Researcher: How does this 86-residue minibinder sit on its target, the molybdopterin synthase sulfur carrier subunit from Alphaproteobacteria?

Starting design: SLKERAFLKYLPRLRQDFINVLQSGDRALIRKMANILKSDGHKRAAAKLVARLTAGLSEALQRELKAKYDKLISQVIDAFESFLNQ

Target: MAKVKVTLTTGTALQFTDGATEVHVEARNADQMVKALEARFPGLGTAIEQTMSIAIDGVILPDAFLEKVDEDSEISILPKIGGGKKISNSKTY

Co-folded model of the target and the binder:
């Protein structure tokens, strides 16, 4: 396990991490990283899987989260704007 | 081939991901990503990814697909730097 630094946009941070744009989790690969982020910040891991992208050293993975990560990895969670409010307004009143 | 078609579909998705970053207007993220994309670390990581995604294709086709990837990254860097200079 390595302590990895994950960089978020200001908007993602306001929604999920109380405004912290850099957060740390223990992980050896991107899949473990996303699960650790979900455990610390409920909803963030799900949002990453459904609507965002992960860049590791500027490389955005097309399909798999098995890419290794470590303390030297430059990890950024990239936003999806084109899917903004597309479908639903979901919920709920 | 299936790999070539998959790679050519990956490129517009990749472009859209960087467009989303630019459209976010988050100057700190855009600056960080521009610096990362110019780094030797990114160049090595990108070479590994492209080689993996195009493994088994002819060497000429692998070079052509890598050149398309590199051109896209160069265009992204230029767009990010243009935004940052505003």
């Amino acid at each position: 396990m390595a302590k990895v630094k994950v960089t978020l946009t200001t908007g993602t941070a306001l929604q999920f991490t109380d405004g912290a744009t850099e957060v740390h989790v223990e992980a050896r690969n991107a899949d473990q990283m996303v699960k650790a982020l979900e455990a610390r910040f409920p909803g963030l891991g799900t949002a990453i899987e459904q609507t965002m992208s992960i860049a590791i050293d500027g490389v955005i993975l097309p399909d798999a989260f098995l890419e290794k990560v470590d303390e030297d990895s430059e990890i950024s969670i990239l936003p999806k704007i084109g899917g903004g409010k597309k479908i639903s307004n979901s919920k709920t009143y | 081939s299936l790999k070539e078609r998959a790679f050519l579909k990956y490129l517009p998705r990749l472009r859209q991901d960087f467009i989303n970053v630019l459209q976010s207007g988050d100057r700190a993220l855009i600056r960080k990503m521009a610096n990362i994309l110019k780094s030797d670390g990114h160049k090595r990581a990108a070479a590994k990814l492209v080689a993996r995604l195009t493994a088994g294709l002819s060497e000429a086709l692998q070079r052509e697909l890598k050149a398309k990837y590199d051109k896209l990254i160069s265009q992204v860097i230029d767009a990010f730097e243009s935004f940052l200079n505003q």

Modeller: Three binder helices form the interface. Helix 1 lies against target I60, L78 and K80, helix 2 meets target T7, D57 and E74, and helix 3 reaches target G58, V59 and E67. All structures and binding effects here are predictions, not experimental measurements.

Researcher: The first round is I36Y, in binder helix 2, where isoleucine rests against target D57 and E74. What happens?

Modeller: The predicted effect is strongly negative. No reliable bound arrangement emerges, so the new contacts are unknown. The ring may be too large for this spot.

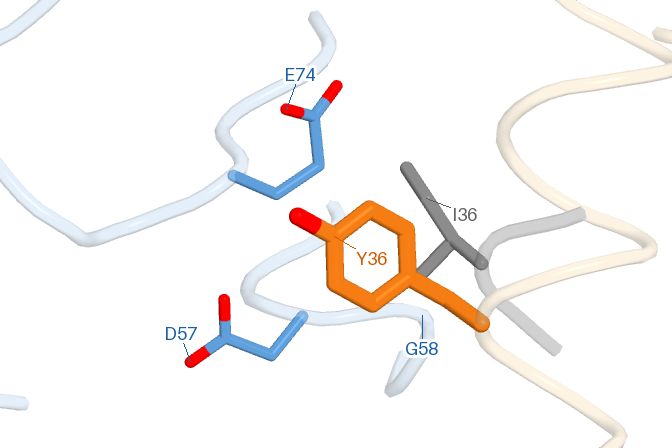
I36Y near target D57, G58 and E74, with the old side chain gray, the new one orange and target residues blue. These views use one predicted model apiece and draw its polar contacts as dashes; some don't hold up in repeat predictions, and the text doesn't count them.

Researcher: And Q23E, in helix 1? The glutamine only grazes target I81.

Modeller: Predicted affinity is essentially unchanged. Glutamate makes no lasting target contact, which suggests a peripheral position. The starting design remains the current lead.

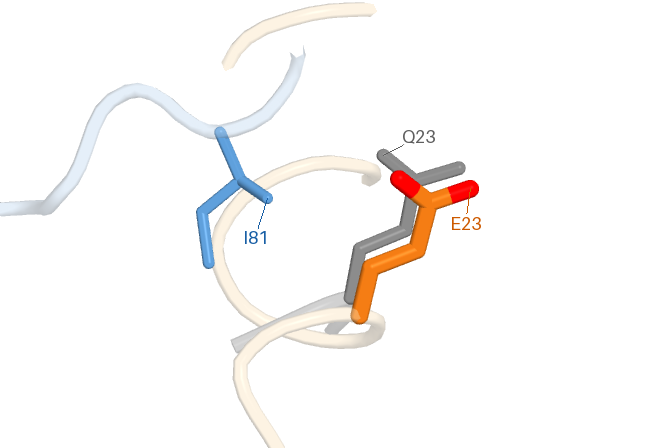
Q23E beside target I81.

Researcher: Binder V21, on the same helix, leans on target L78. What does V21M do?

Modeller: It is computed to be neutral. Methionine keeps that contact, so either hydrophobic side chain seems to serve. Binder L29 also reaches target T9, and binder K32 pairs with target E22, without net benefit.

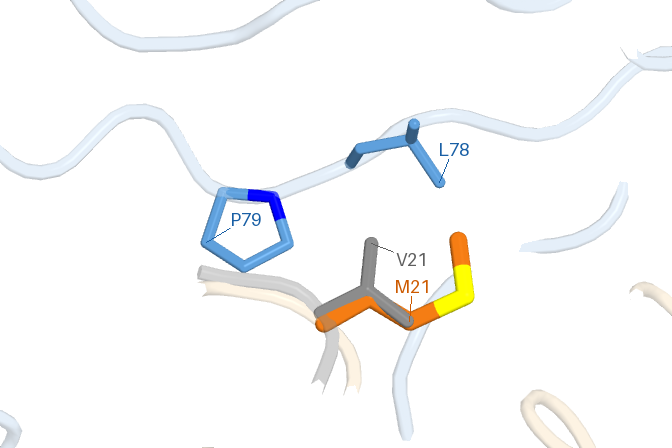
V21M with target L78 and P79.

Researcher: R52Q replaces a helix 3 arginine that forms a salt bridge with target E67. How does it fare?

Modeller: Predicted affinity holds level. Glutamine has no stable partner on the target, so the bridge appears dispensable.

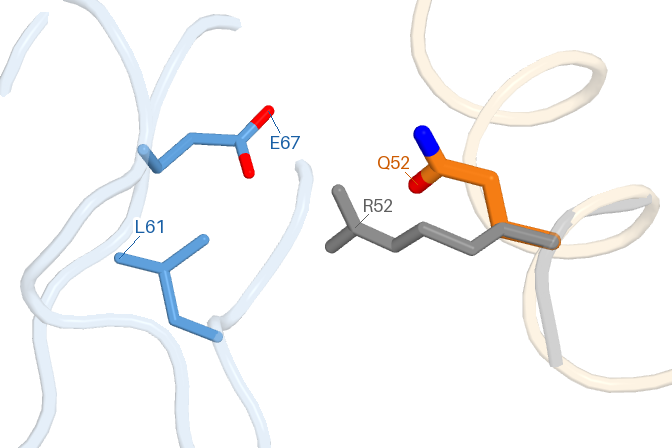
R52Q near target L61 and E67.

Researcher: Also in helix 3, H42 hydrogen-bonds to the backbone of target D57 and touches G58. What about H42F?

Modeller: Predicted affinity decreases. Phenylalanine lies against target G58 and V59, but its ring cannot make the hydrogen bond. The added nonpolar contact probably fails to repay that loss.

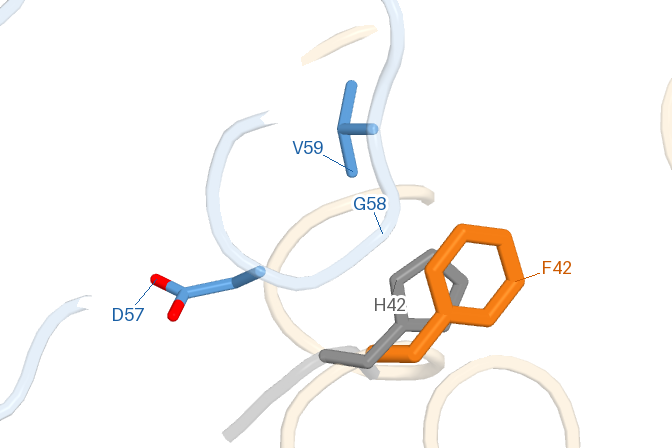
H42F with target D57, G58 and V59.

Researcher: Y69V is in helix 4, where the tyrosine just brushes target V59. What is the result?

Modeller: It is computed to be highly unfavorable. Valine has no persistent target contact, and binder N20 loses target K80 while binder K32 gains packing against target T7. These shifts hardly explain so large an effect; perhaps tyrosine supports the binder's own fold.

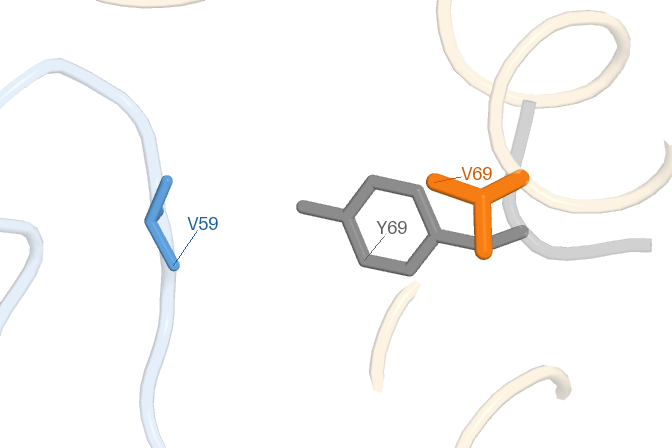
Y69V beside target V59.

Researcher: What of L53V, in helix 3, where leucine lightly touches target P62?

Modeller: The predicted effect is neutral. The shorter valine loses that touch, which presumably contributes little.

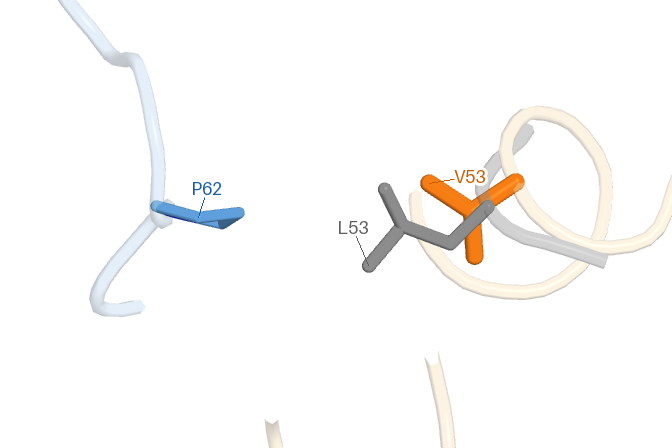
L53V beside target P62.

Researcher: Binder N20, in helix 1, sits against target K80. Does N20D change anything?

Modeller: Predicted affinity stays about the same. Aspartate meets target I81 instead of pairing with the lysine. Binder S24 and D26 gain contacts with target P79 and T9, respectively, so the changes may balance out.

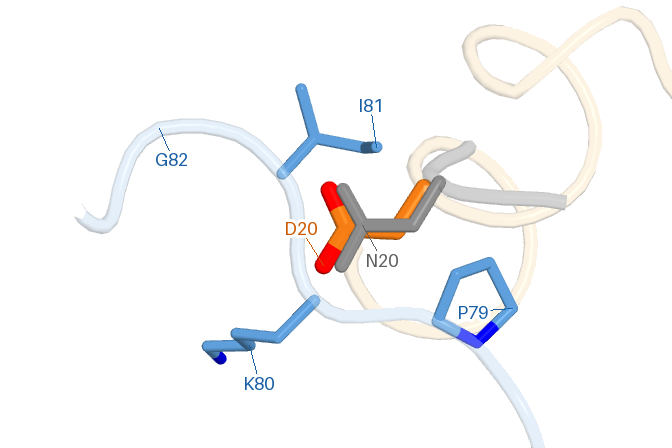
N20D with target P79, K80, I81 and G82.

Researcher: R13I alters a helix 1 arginine with no consistent target contact. What follows?

Modeller: The substitution is computed to make little difference. Isoleucine only skims target Y93, probably burying too little surface to matter.

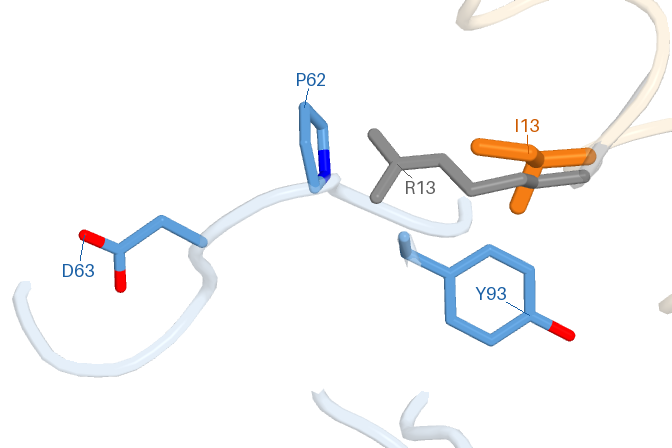
R13I near target P62, D63 and Y93.

Researcher: Binder D26, in the loop after helix 1, hydrogen-bonds to the backbone of target T10. How does D26N compare?

Modeller: The predicted effect is negative. Asparagine loses the bond and makes only faint contact with target T9 and T10. A charged carboxylate is likely the better acceptor for a backbone NH here.

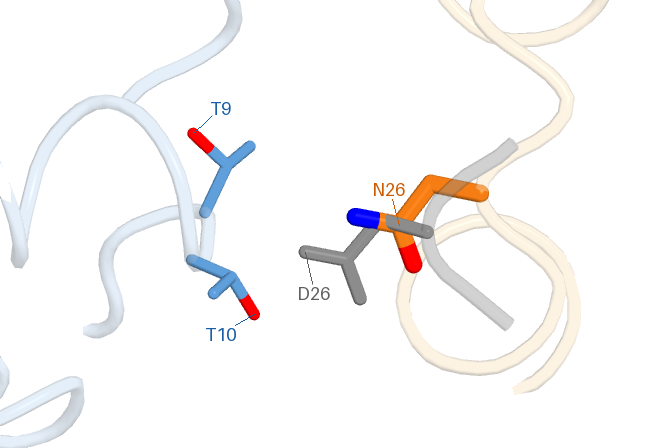
D26N with target T9 and T10.

Researcher: G41K is in helix 3, where glycine has marginal contact with target D57. What does this round give?

Modeller: Predicted affinity increases. Lysine lies along target D57 and hydrogen-bonds to the backbone of target D72, while binder K32 gains packing against target T7. A long, positive side chain plausibly suits this acidic patch. The G41K variant becomes the current lead.

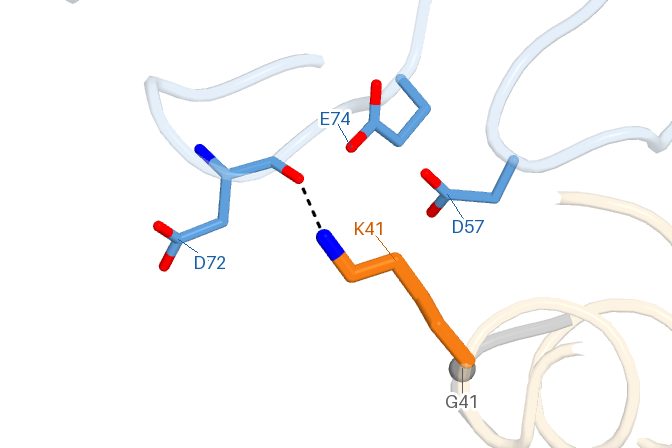
G41K with target D57, D72 and E74.

Researcher: On that background, what about I36R? The isoleucine still contacts target D57 and E74.

Modeller: It is computed to be unfavorable. Arginine forms a salt bridge with target E74 and a hydrogen bond with target S76, but binder K32 loses its own bridge to E74. Despite other new contacts, arginine may mostly displace an existing partner. Together with the tyrosine result, this suggests a site for a compact hydrophobic residue.

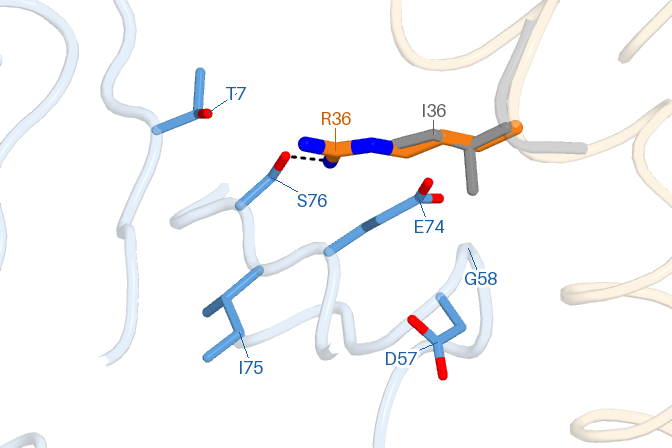
I36R among target T7, D57, E74 and S76.

Researcher: Binder D17, in helix 1, hydrogen-bonds to target S53 and rests on I60. What does D17F bring?

Modeller: Predicted affinity decreases sharply. Phenylalanine contacts target S53, I60 and L78 but makes no hydrogen bond, and binder D26 loses its bond to target T10. The lost polar interactions likely outweigh the extra packing.

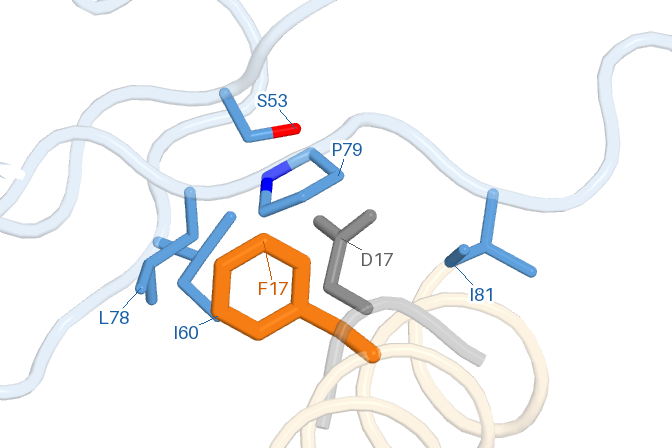
D17F with target S53, I60 and L78.

Researcher: And R52Y, at the helix 3 arginine that pairs with target E67?

Modeller: The predicted effect is large and negative. Tyrosine finds no lasting target contact. Although binder K41 gains a bridge to target D57, binder H42 loses its bond to that residue, and binder K32 its bridge to target E74. Since glutamine is tolerated here, the likelier cause is the ring unsettling the interface, rather than the missing charge.

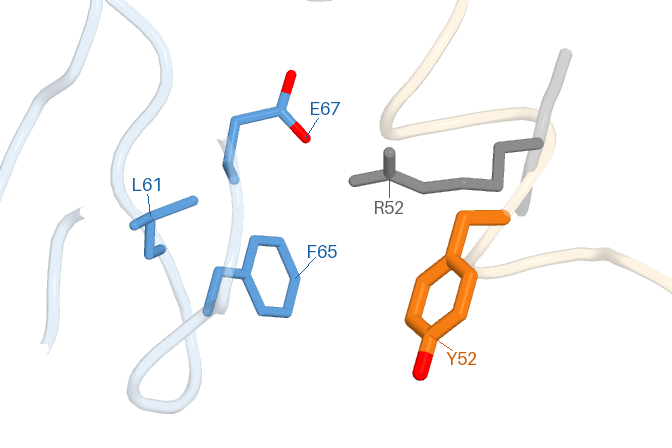
R52Y near target L61, F65 and E67.

Researcher: D17L puts leucine in place of the aspartate that bonds to target S53 and touches I60. What happens?

Modeller: This is computed to be very unfavorable. Leucine sits against target I60 and L78, with no bond to S53. Both hydrophobic replacements point to a need for aspartate's polar group.

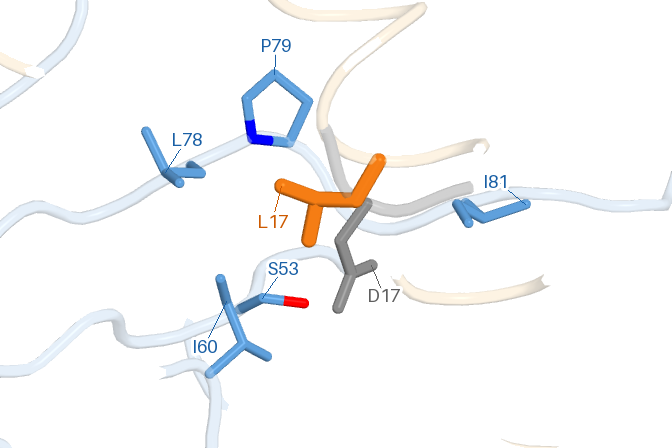
D17L with target S53, I60 and L78.

Researcher: In the current lead, L29 in helix 2 only brushes target T9, S76 and L78. How does L29F fare?

Modeller: The predicted effect is positive. Phenylalanine settles against target T7, L8, T9, S76 and L78, apparently covering a surface that leucine underfills. Binder F18, H42 and L49 also gain contacts, though binder K32 loses its packing against target T7. L29F joins G41K in the current lead.

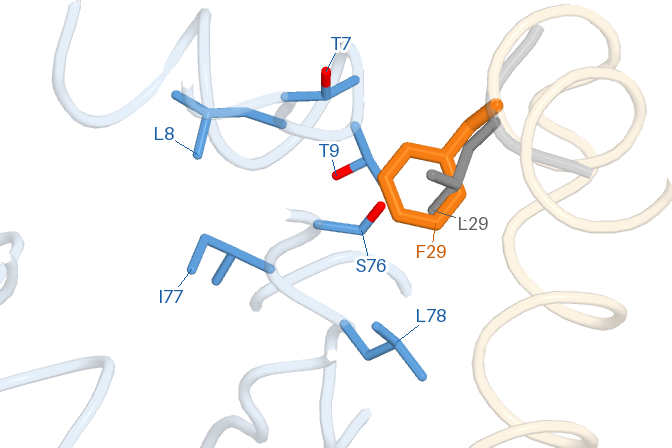
L29F among target T7, L8, T9, S76 and L78.

Researcher: Binder L49, in helix 3, now lies against target V59 and P62. What about L49E?

Modeller: Predicted affinity hardly moves. Glutamate keeps target V59 but sits near the like-charged target E67, which loses its bridge to binder R52. That tolerance fits the bridge being dispensable. Leucine stays.

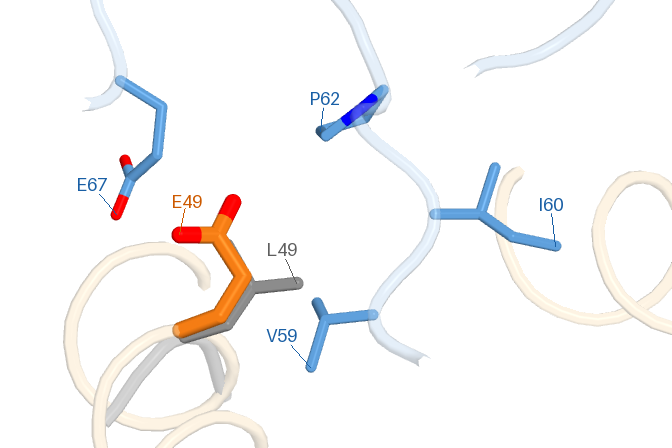
L49E with target V59, P62 and E67.

Researcher: What does L53V do on this background, where the helix 3 leucine sits against target P62?

Modeller: The predicted effect is again neutral. Valine gives up the contact, which seems to add little even here, and the substitution is not kept.

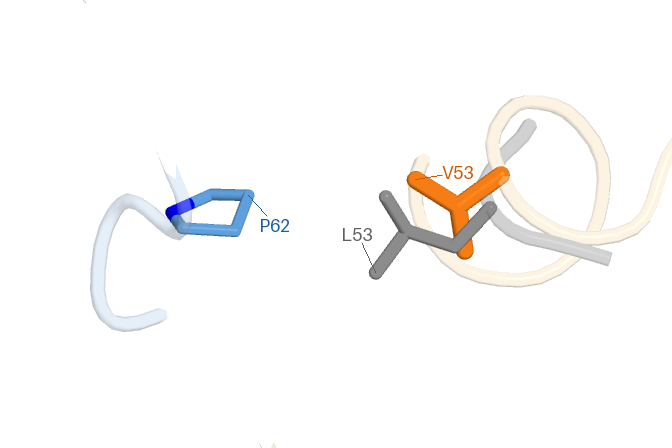
L53V next to target P62.

Researcher: Which design ranks highest overall?

Modeller: The one carrying G41K and L29F, which is computed to be far more favorable than the start.

Its sequence: SLKERAFLKYLPRLRQDFINVLQSGDRAFIRKMANILKSDKHKRAAAKLVARLTAGLSEALQRELKAKYDKLISQVIDAFESFLNQ

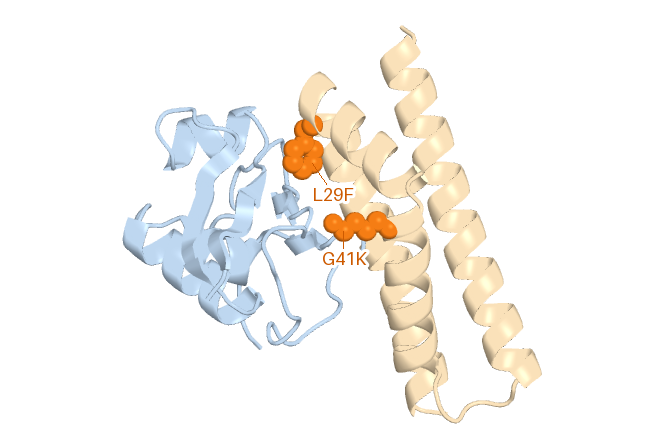
The final complex, with the target pale blue, the binder pale orange and the G41K and L29F side chains as orange spheres.

Researcher: So what does this target want from a binder?

Modeller: The predictions favor hydrophobic packing held by well-placed polar groups. On the binder, that means an aromatic F29 over target T7 to T9, S76 and L78, a compact I36, and a positive K41 by target D57 and D72. They also favor keeping the hydrogen bonds from binder D17 to target S53, D26 to target T10, and H42 to the backbone of target D57. Binder Y10, L14 and F18 surround target I60, though no substitution tests them.

The changes to avoid, by these predictions, are hydrophobic replacements at binder position 17, phenylalanine at 42, asparagine at 26, bulky or long side chains at 36, tyrosine at 52, and shrinking Y69 to valine. Positions 13, 20, 21, 23, 49 and 53 tolerate the substitutions tried, with no predicted gain.